# Editing a nanobody against urease subunit gamma

## The starting design

The starting design is a 118-residue nanobody that meets a largely helical surface of urease subunit gamma with all three CDR loops and part of its framework. Everything that follows, structures and outcomes alike, comes from computation rather than measurement.

Target sequence: MRLTPSDQEKLLLSVAGMVARDRLARGVRLNHPEAVALLATWVLERARDGDASVEQLMDDGRRVLTREQLMDGIPELLDEVQVEATFPDGRKLVTLHHPVA

Starting nanobody, numbered sequentially rather than by an antibody scheme: QVQLQESGGGLVQPGGSLRLSCAASGSLSSNNAMGWYRQVPGKERELVATITSDGSTHFADSARGRFTISRGNAKNTVYLQMNNLKPEDTAVYYCWSLDMDGGDGNTWGQGTQVTVSS

The two are predicted to dock like this:
């Protein structure tokens, strides 16, 4: 079985999200790619569950990670995280603006 | 959404022991991490200990050997047993949880004060 480029990117993102969560569980502060992956995969999982609208996820996304969980300087590098996610009623774009205060 | 309720904090003499408890309510994922951070006023929160749903544990250097972390029978409760307490252990202790499958973000409790007075 061969994966399309889009499938490869989704797989890589999923694995990166798992790595990021494992690092948090071990008390390791996240770097930039890990923070992005955690946020993006959170959006993907919430969209699949169908419990929240795009607007709700954009609001909730500001409470997913805290400064203490990130390496110094990383919160300021997280301007936007943009994710196209599949909701029960279709594919939608979710943009998290400044997700870490 | 998960909510966390801490208990067990208080005043104790140096060398004493305390047991902190944290109960999770709501939709806690079966694949999760739970644990404890602490914060001295004016400083960042720092990790104390974590435990994943598979039983793996991690400790900060300051806690290793003196503290243990465990889960209750129902898996929605975590305990921090703190032995041989020192004045530098004085802090607000926050319960913490993480959905390892990604459906929920971090959840924090409101904190419980631990004071070790000489």
């Amino acid at each position: 079985m061969r994966l399309t480029p889009s499938d490869q990117e989704k797989l890589l993102l999923s694995v990166a999200g798992m790595v990021a969560r494992d690092r948090l569980a071990r008390g390791v502060r996240l770097n930039h790619p890990e923070a992005v992956a955690l946020l993006a995969t959170w959006v993907l999982e919430r969209a699949r569950d169908g419990d929240a609208s795009v607007e709700q996820l954009m609001d909730d996304g500001r409470r997913v990670l805290t400064r203490e969980q990130l390496m110094d300087g990383i919160p300021e590098l997280l301007d936007e995280v943009q994710v196209e996610a599949t909701f029960p009623d279709g594919r939608k774009l979710v943009t998290l603006h400044h997700p870490v205060a | 959404q998960v909510q966390l309720q801490e208990s067990g904090g208080g005043l104790v003499q140096p060398g004493g022991s305390l047991r902190l408890s944290c109960a999770a309510s709501g939709s806690l994922s079966s694949n999760n991490a739970m644990g404890w951070y602490r914060q001295v006023p004016g400083k960042e929160r720092e990790l104390v200990a974590t435990i994943t749903s598979d039983g793996s544990t991690h400790f900060a250097d300051s806690a290793r050997g003196r503290f243990t972390i465990s889960r209750g029978n129902a898996k929605n409760t975590v305990y921090l047993q703190m032995n041989n307490l020192k004045p530098e252990d004085t802090a607000v202790y926050y319960c913490w949880s993480l959905d390892m499958d990604g459906g929920d973000g971090n959840t924090w409790g409101q904190g419980t004060q631990v004071t070790v007075s000489s």

The binder's A33, T50, H58, L98 and M100 gather around the target helix spanning R21 to R26. Nearby, binder N106 and W108 meet the target loop at V64 and T66, while framework E44 forms a salt bridge with target R29. This design is the first lead, and each round edits the current lead.

## Round 1: T50V

In CDR2, T50 rests against target A25 and hydrogen-bonds to its backbone. Valine is predicted to destabilize the complex greatly, leaving no reliable pose. It keeps threonine's shape but lacks the hydroxyl, so the lost bond probably matters here. The edit is dropped.

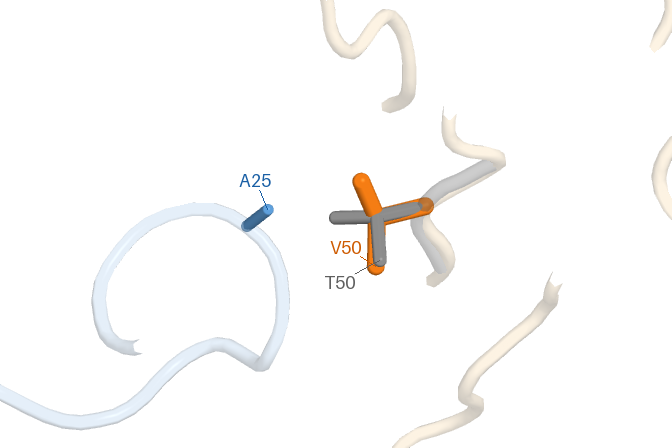
T50V overlaid on the earlier pose near A25, with the old side chain gray, the new one orange and target residues blue. Only one of the repeated predictions is pictured each time, with dashes for its possible hydrogen bonds; a bond that most other predictions lack is treated as absent in the text.

## Round 2: D104N/N106V

Within CDR3, D104 grazes target W42, while N106 hydrogen-bonds to Q69 and the V64 backbone. The pair is expected to reduce affinity and is discarded. No dependable pose emerges; valine's inability to form side-chain hydrogen bonds is one possible cause.

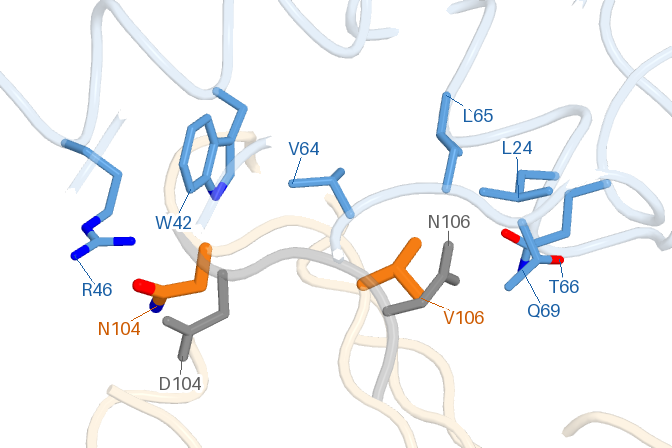
D104N/N106V with target W42, V64 and Q69.

## Round 3: A33D/D99F

A33 of CDR1 sits against target A25, and D99 of CDR3 brushes R21. These edits are expected to hurt, so the lead stands. The pose is uncertain, though pressing a carboxylate against a methyl group could be costly.

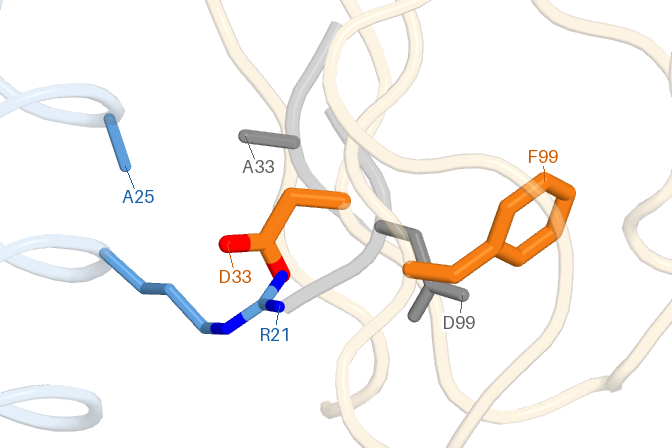
A33D/D99F beside target R21 and A25.

## Round 4: G102N/D104A

G102 in CDR3 skims target R21, T41, W42 and E45, and D104 grazes W42. The combination is predicted to stabilize the complex and becomes the current lead.

A104 now lies against target E45 and R46, while N102 lightly touches R21 and E45. Binder Y37, E44 and W96 gain contact with Q69, R67 and L24 respectively, although the R29 salt bridge and N106's bond to Q69 disappear. Removing a negative charge near E45 may let the loop settle, but neither edit is tested alone here.

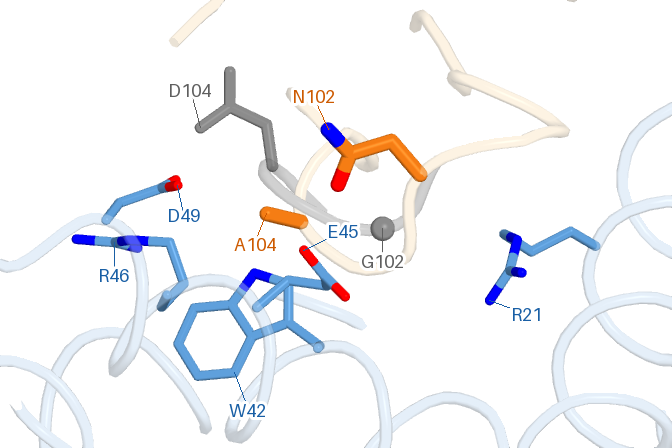
G102N/D104A among target R21, W42, E45 and R46.

## Round 5: N102G/G103Y

N102 and G103 both lightly touch target R21 and E45, with G103 also near T41 and W42. A large loss of affinity is expected, and neither edit is kept. The binder cannot be placed reliably, perhaps because tyrosine crowds the space glycine occupied.

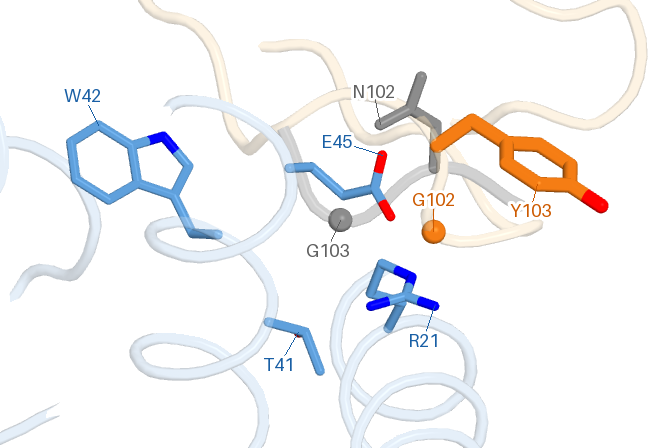
N102G/G103Y overlaid on the earlier pose by target R21, T41, W42 and E45.

## Round 6: T52V

T52 in CDR2 makes only glancing contact with target A25. Valine is expected to enhance affinity and joins the lead. It nestles against A25 and R26, and R26 gains a salt bridge from binder D54 and a hydrogen bond from S56. A nonpolar side chain plausibly suits the arginine's hydrocarbon stem, bringing its neighbours within reach of the charged tip.

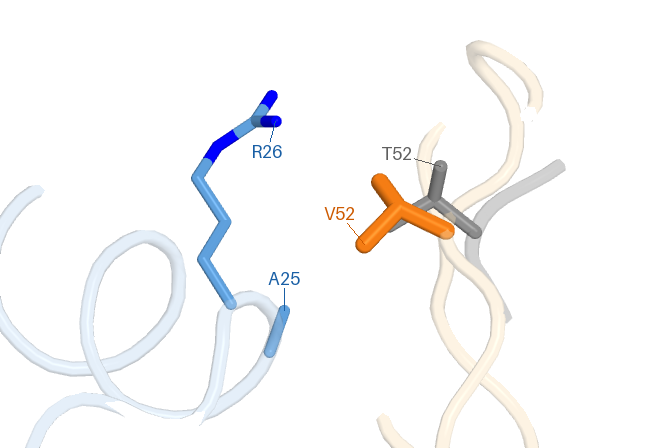
T52V against target A25 and R26.

## Round 7: G103N

G103 hovers near target R21, T41, W42 and E45. Asparagine is predicted to destabilize the complex severely and is rejected. It hydrogen-bonds to R21 and contacts T41 and E45, but binder A104 loses E45 and R46. The added contacts may come at the cost of the loop's fit.

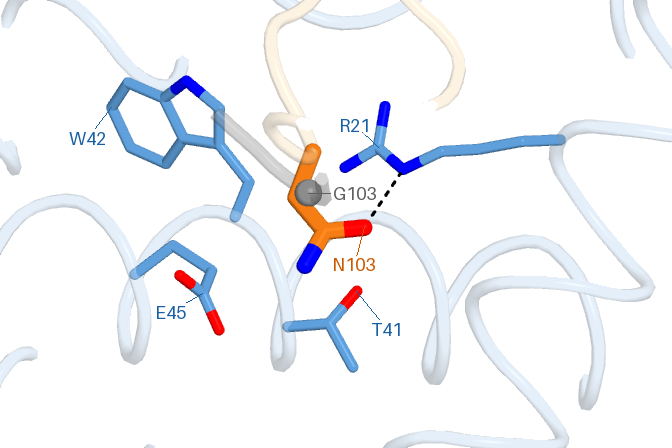
G103N amid target R21, T41, W42 and E45.

## Round 8: D101Y/G103D

D101 in CDR3 brushes target R21, and G103 skims R21, T41, W42 and E45. Together the edits are expected to hurt badly and are set aside. No trustworthy pose results. Aspartate could repel E45, though the tyrosine may also contribute.

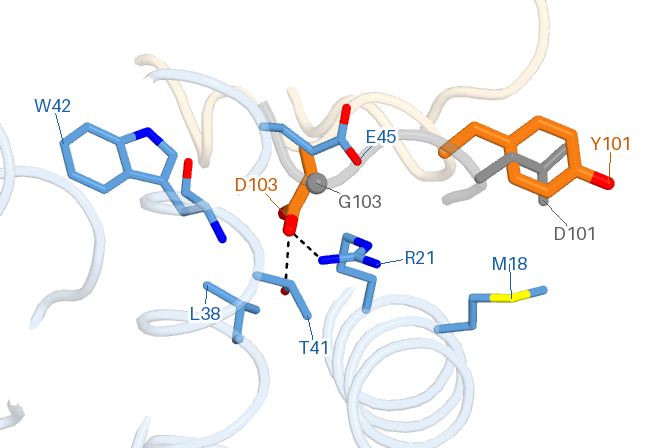
D101Y/G103D near target R21, T41, W42 and E45.

## Round 9: L98I/D99R

L98 in CDR3 spans target R21, L24 and A25, whereas D99 only grazes R21. Reduced affinity is expected, leaving the lead unchanged. I98 retains just R21, R99 stays peripheral, and binder V52, D54 and S56 lose R26. Isoleucine's earlier branch point may fit this helix less well.

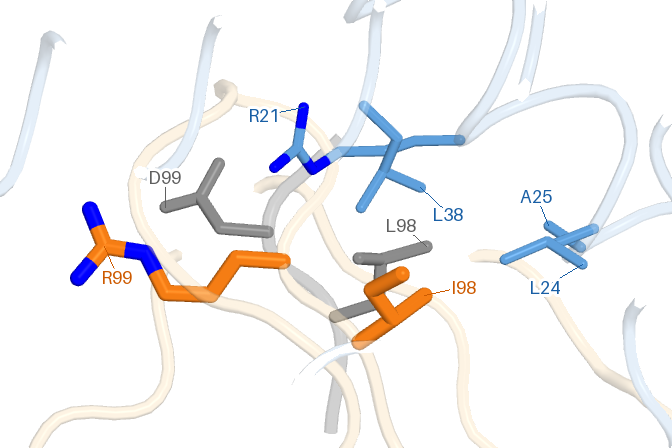
L98I/D99R with target R21, L24 and A25.

## Round 10: A33P/A104P

Binder A33 contacts target A25, and A104 contacts E45 and R46. The prolines are predicted to destabilize the complex substantially and are not retained. The pose shifts: P33 keeps A25, but P104 meets R63 instead, and the binder's Y37 and V52 lose Q69 and R26. Restricted backbone geometry may be responsible.

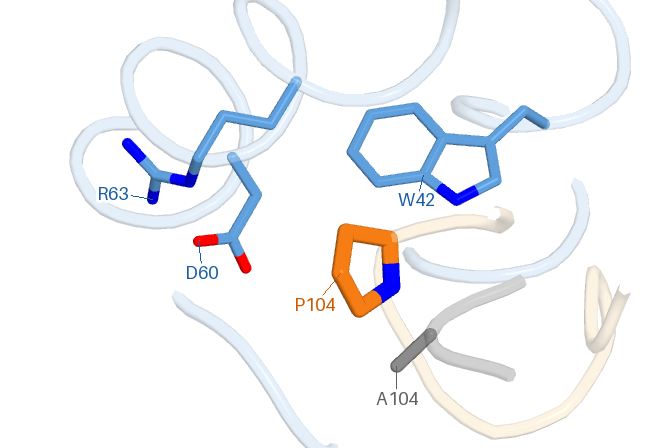
A104P near target W42, D60 and R63, with the old binder overlaid on the new pose.

## Round 11: N102G

In the current lead, N102 rests against target E45. Restoring glycine is expected to hurt, so asparagine stays. G102 only skims R21, W42 and E45, and the binder shifts, again separating Y37 from Q69 and V52 from R26. Glycine probably leaves the loop too loose.

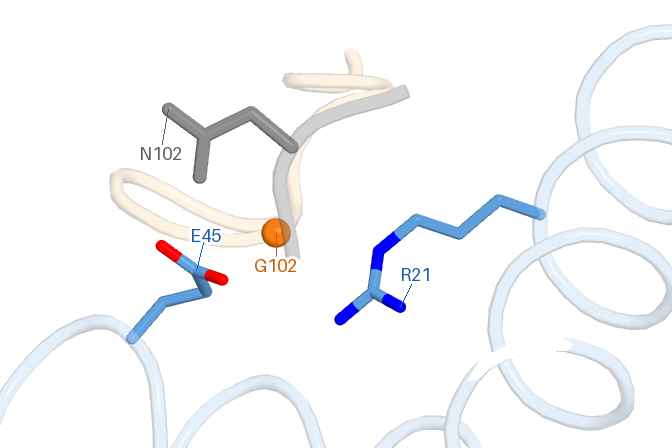
N102G beside target R21 and E45.

## Round 12: D99V/N102P

D99 brushes target R21, while N102 leans on E45. This pair is expected to reduce affinity and is dropped. V99 and P102 preserve those contacts, and binder R45 gains a salt bridge to E68, yet Y37 loses Q69 and V52 loses R26. The local contacts do not explain these distant changes.

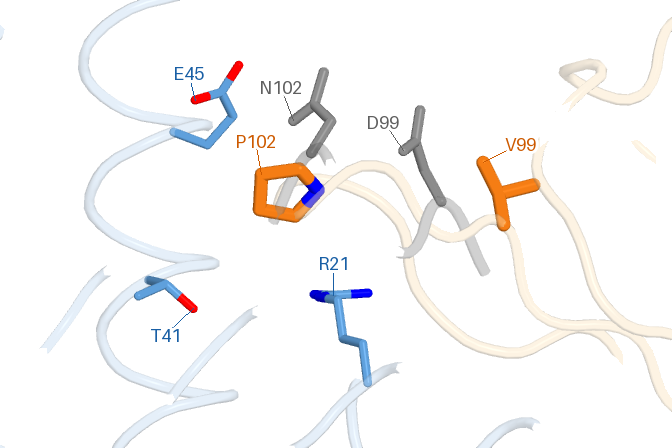
D99V/N102P with target R21, T41 and E45.

## Round 13: H58V/G103P

H58 in CDR2 lies against target R26 and hydrogen-bonds to its backbone; G103 still skims R21, T41, W42 and E45. The edits are predicted to stabilize the complex, and both enter the lead.

V58 keeps nonpolar contact with R26, and P103 fits against R21, T41 and E45 without displacing A104. The backbone bonds from H58 and T50 are lost. Proline's compact ring may fill the space while steadying the loop, although the two edits share the credit.

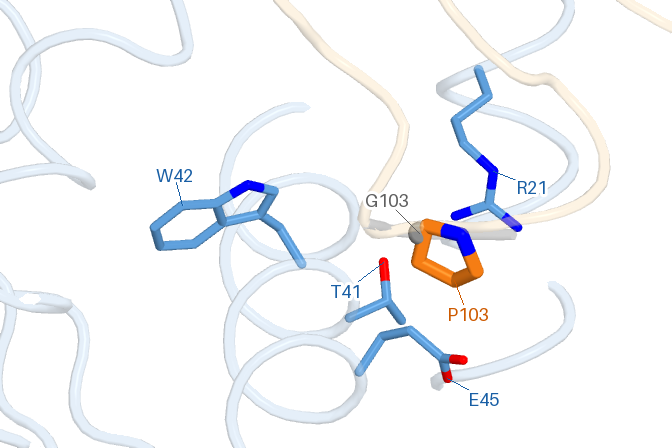
G103P among target R21, T41, W42 and E45.

## Round 14: V52T/S56V

Both binder residues engage target R26, V52 through packing and S56 through a hydrogen bond. Replacing them is expected to hurt, and the lead is retained. T52 contacts A25 instead, and V56 finds no consistent partner, suggesting a looser hold on the arginine.

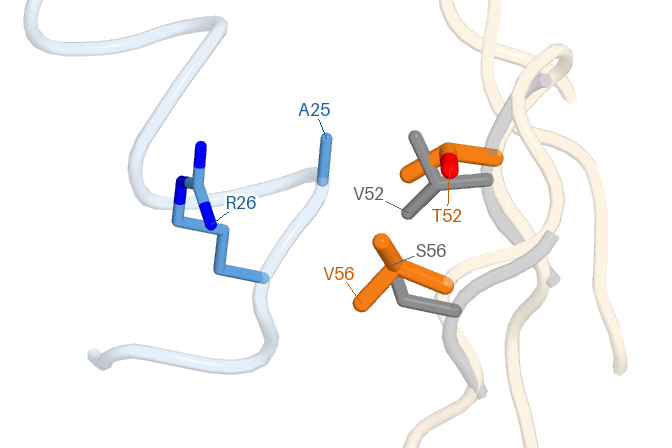
V52T/S56V near target A25 and R26.

## Round 15: D54E/L98F

D54 forms a salt bridge with target R26, and L98 sits against R21, L24 and A25. A sharp fall in affinity is expected, so both edits are discarded. With the pose unresolved, either glutamate's extra length or phenylalanine's bulk could be responsible.

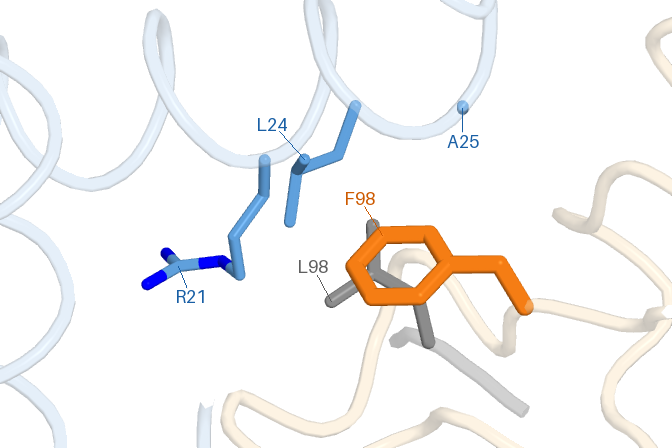
L98F by target R21, L24 and A25.

## Round 16: P103L

P103 fits against target R21, T41 and E45. Leucine is predicted to destabilize the complex greatly, and proline remains. No reliable pose is found. Considering the asparagine, aspartate and tyrosine variants too, this site seems to disfavor projecting side chains regardless of polarity.

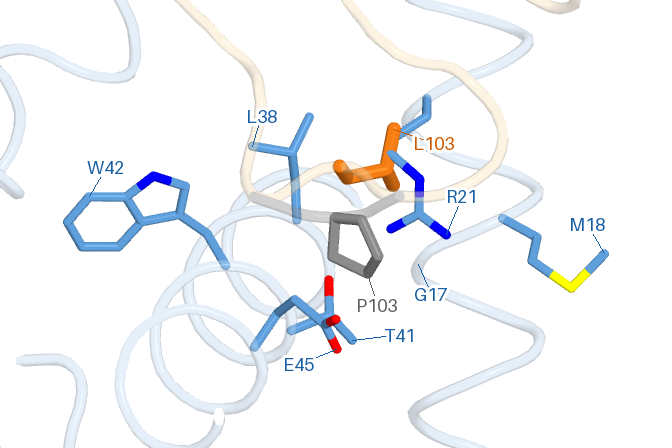
P103L overlaid on the earlier pose near target R21, T41 and E45.

## Round 17: D54G/V58L

Binder D54 pairs with the charge of target R26, and V58 lies alongside that residue. The edits are expected to hurt considerably and are rejected. The pose becomes uncertain. Glycine necessarily removes the salt bridge, and leucine may also fit poorly.

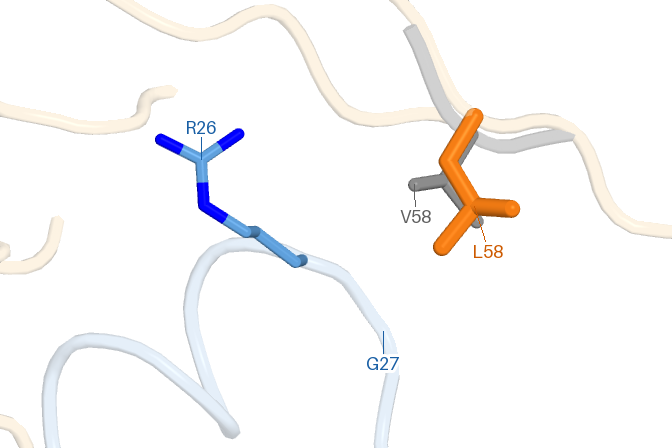
V58L overlaid on the earlier pose at target R26 and G27.

## Round 18: A33R/A104T

Binder A33 touches target A25, while A104 meets E45 and R46. Affinity is expected to drop steeply, so both alanines stay. No credible pose emerges, possibly because close packing leaves little room for larger side chains.

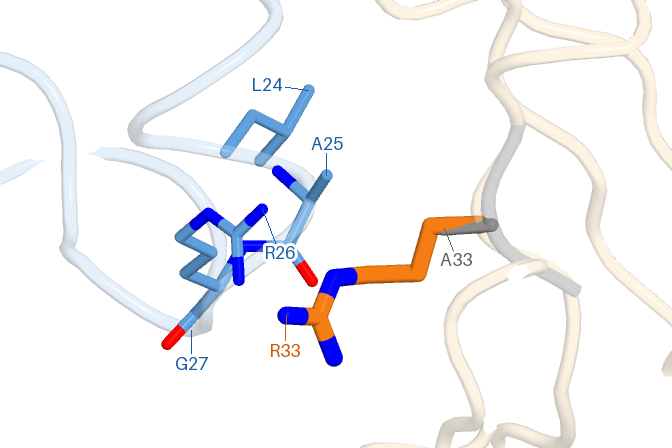
A33R overlaid on the earlier pose by target L24, A25 and R26.

## Round 19: L98R

L98 covers target R21, L24 and A25. Arginine is predicted to destabilize the complex severely and is not kept. It yields no dependable pose, probably because it brings a long, charged side chain to a nonpolar patch beside another arginine.

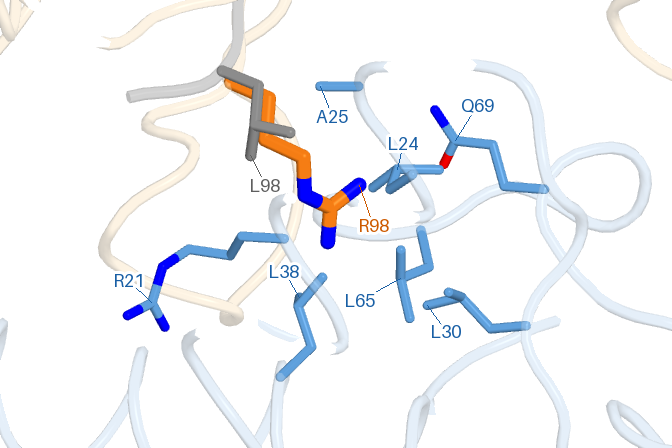
L98R overlaid on the earlier pose near target R21, L24 and A25.

## The final design

The best design comes from round 13 and carries T52V/H58V/G102N/G103P/D104A. It is expected to enhance affinity greatly over the start, although its predicted interface is only moderately confident.

Final sequence: QVQLQESGGGLVQPGGSLRLSCAASGSLSSNNAMGWYRQVPGKERELVATIVSDGSTVFADSARGRFTISRGNAKNTVYLQMNNLKPEDTAVYYCWSLDMDNPAGNTWGQGTQVTVSS

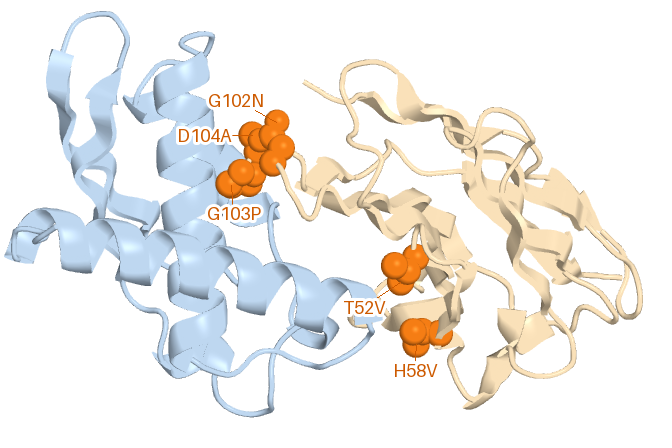
The final complex, with the target pale blue, the binder pale orange and side chains changed from the start as orange spheres.

## What this target wants from a binder

The predictions favor compact nonpolar side chains along the target's R21–R26 helix: binder A33 against A25, and L98 across R21, L24 and A25, supported by W96 and M100. Target R26 is best served by V52 and V58 for packing, with D54 and S56 as polar partners.

Near target T41, E45 and R46, they favor N102, P103 and A104 in CDR3. Binder Y37, E44, N106 and W108 complete the interface along target R63–Q69, supplying hydrogen bonds, packing and a salt bridge to R67.

They disfavor projecting side chains at binder position 103, glycine at 102, bulk or charge at 33 and 98, and removal of R26's polar partners, though several of these lessons rest on paired edits. Valine at 50 is also disfavored, at least in the starting design. A new contact appears worthwhile only when the surrounding loops keep their fit.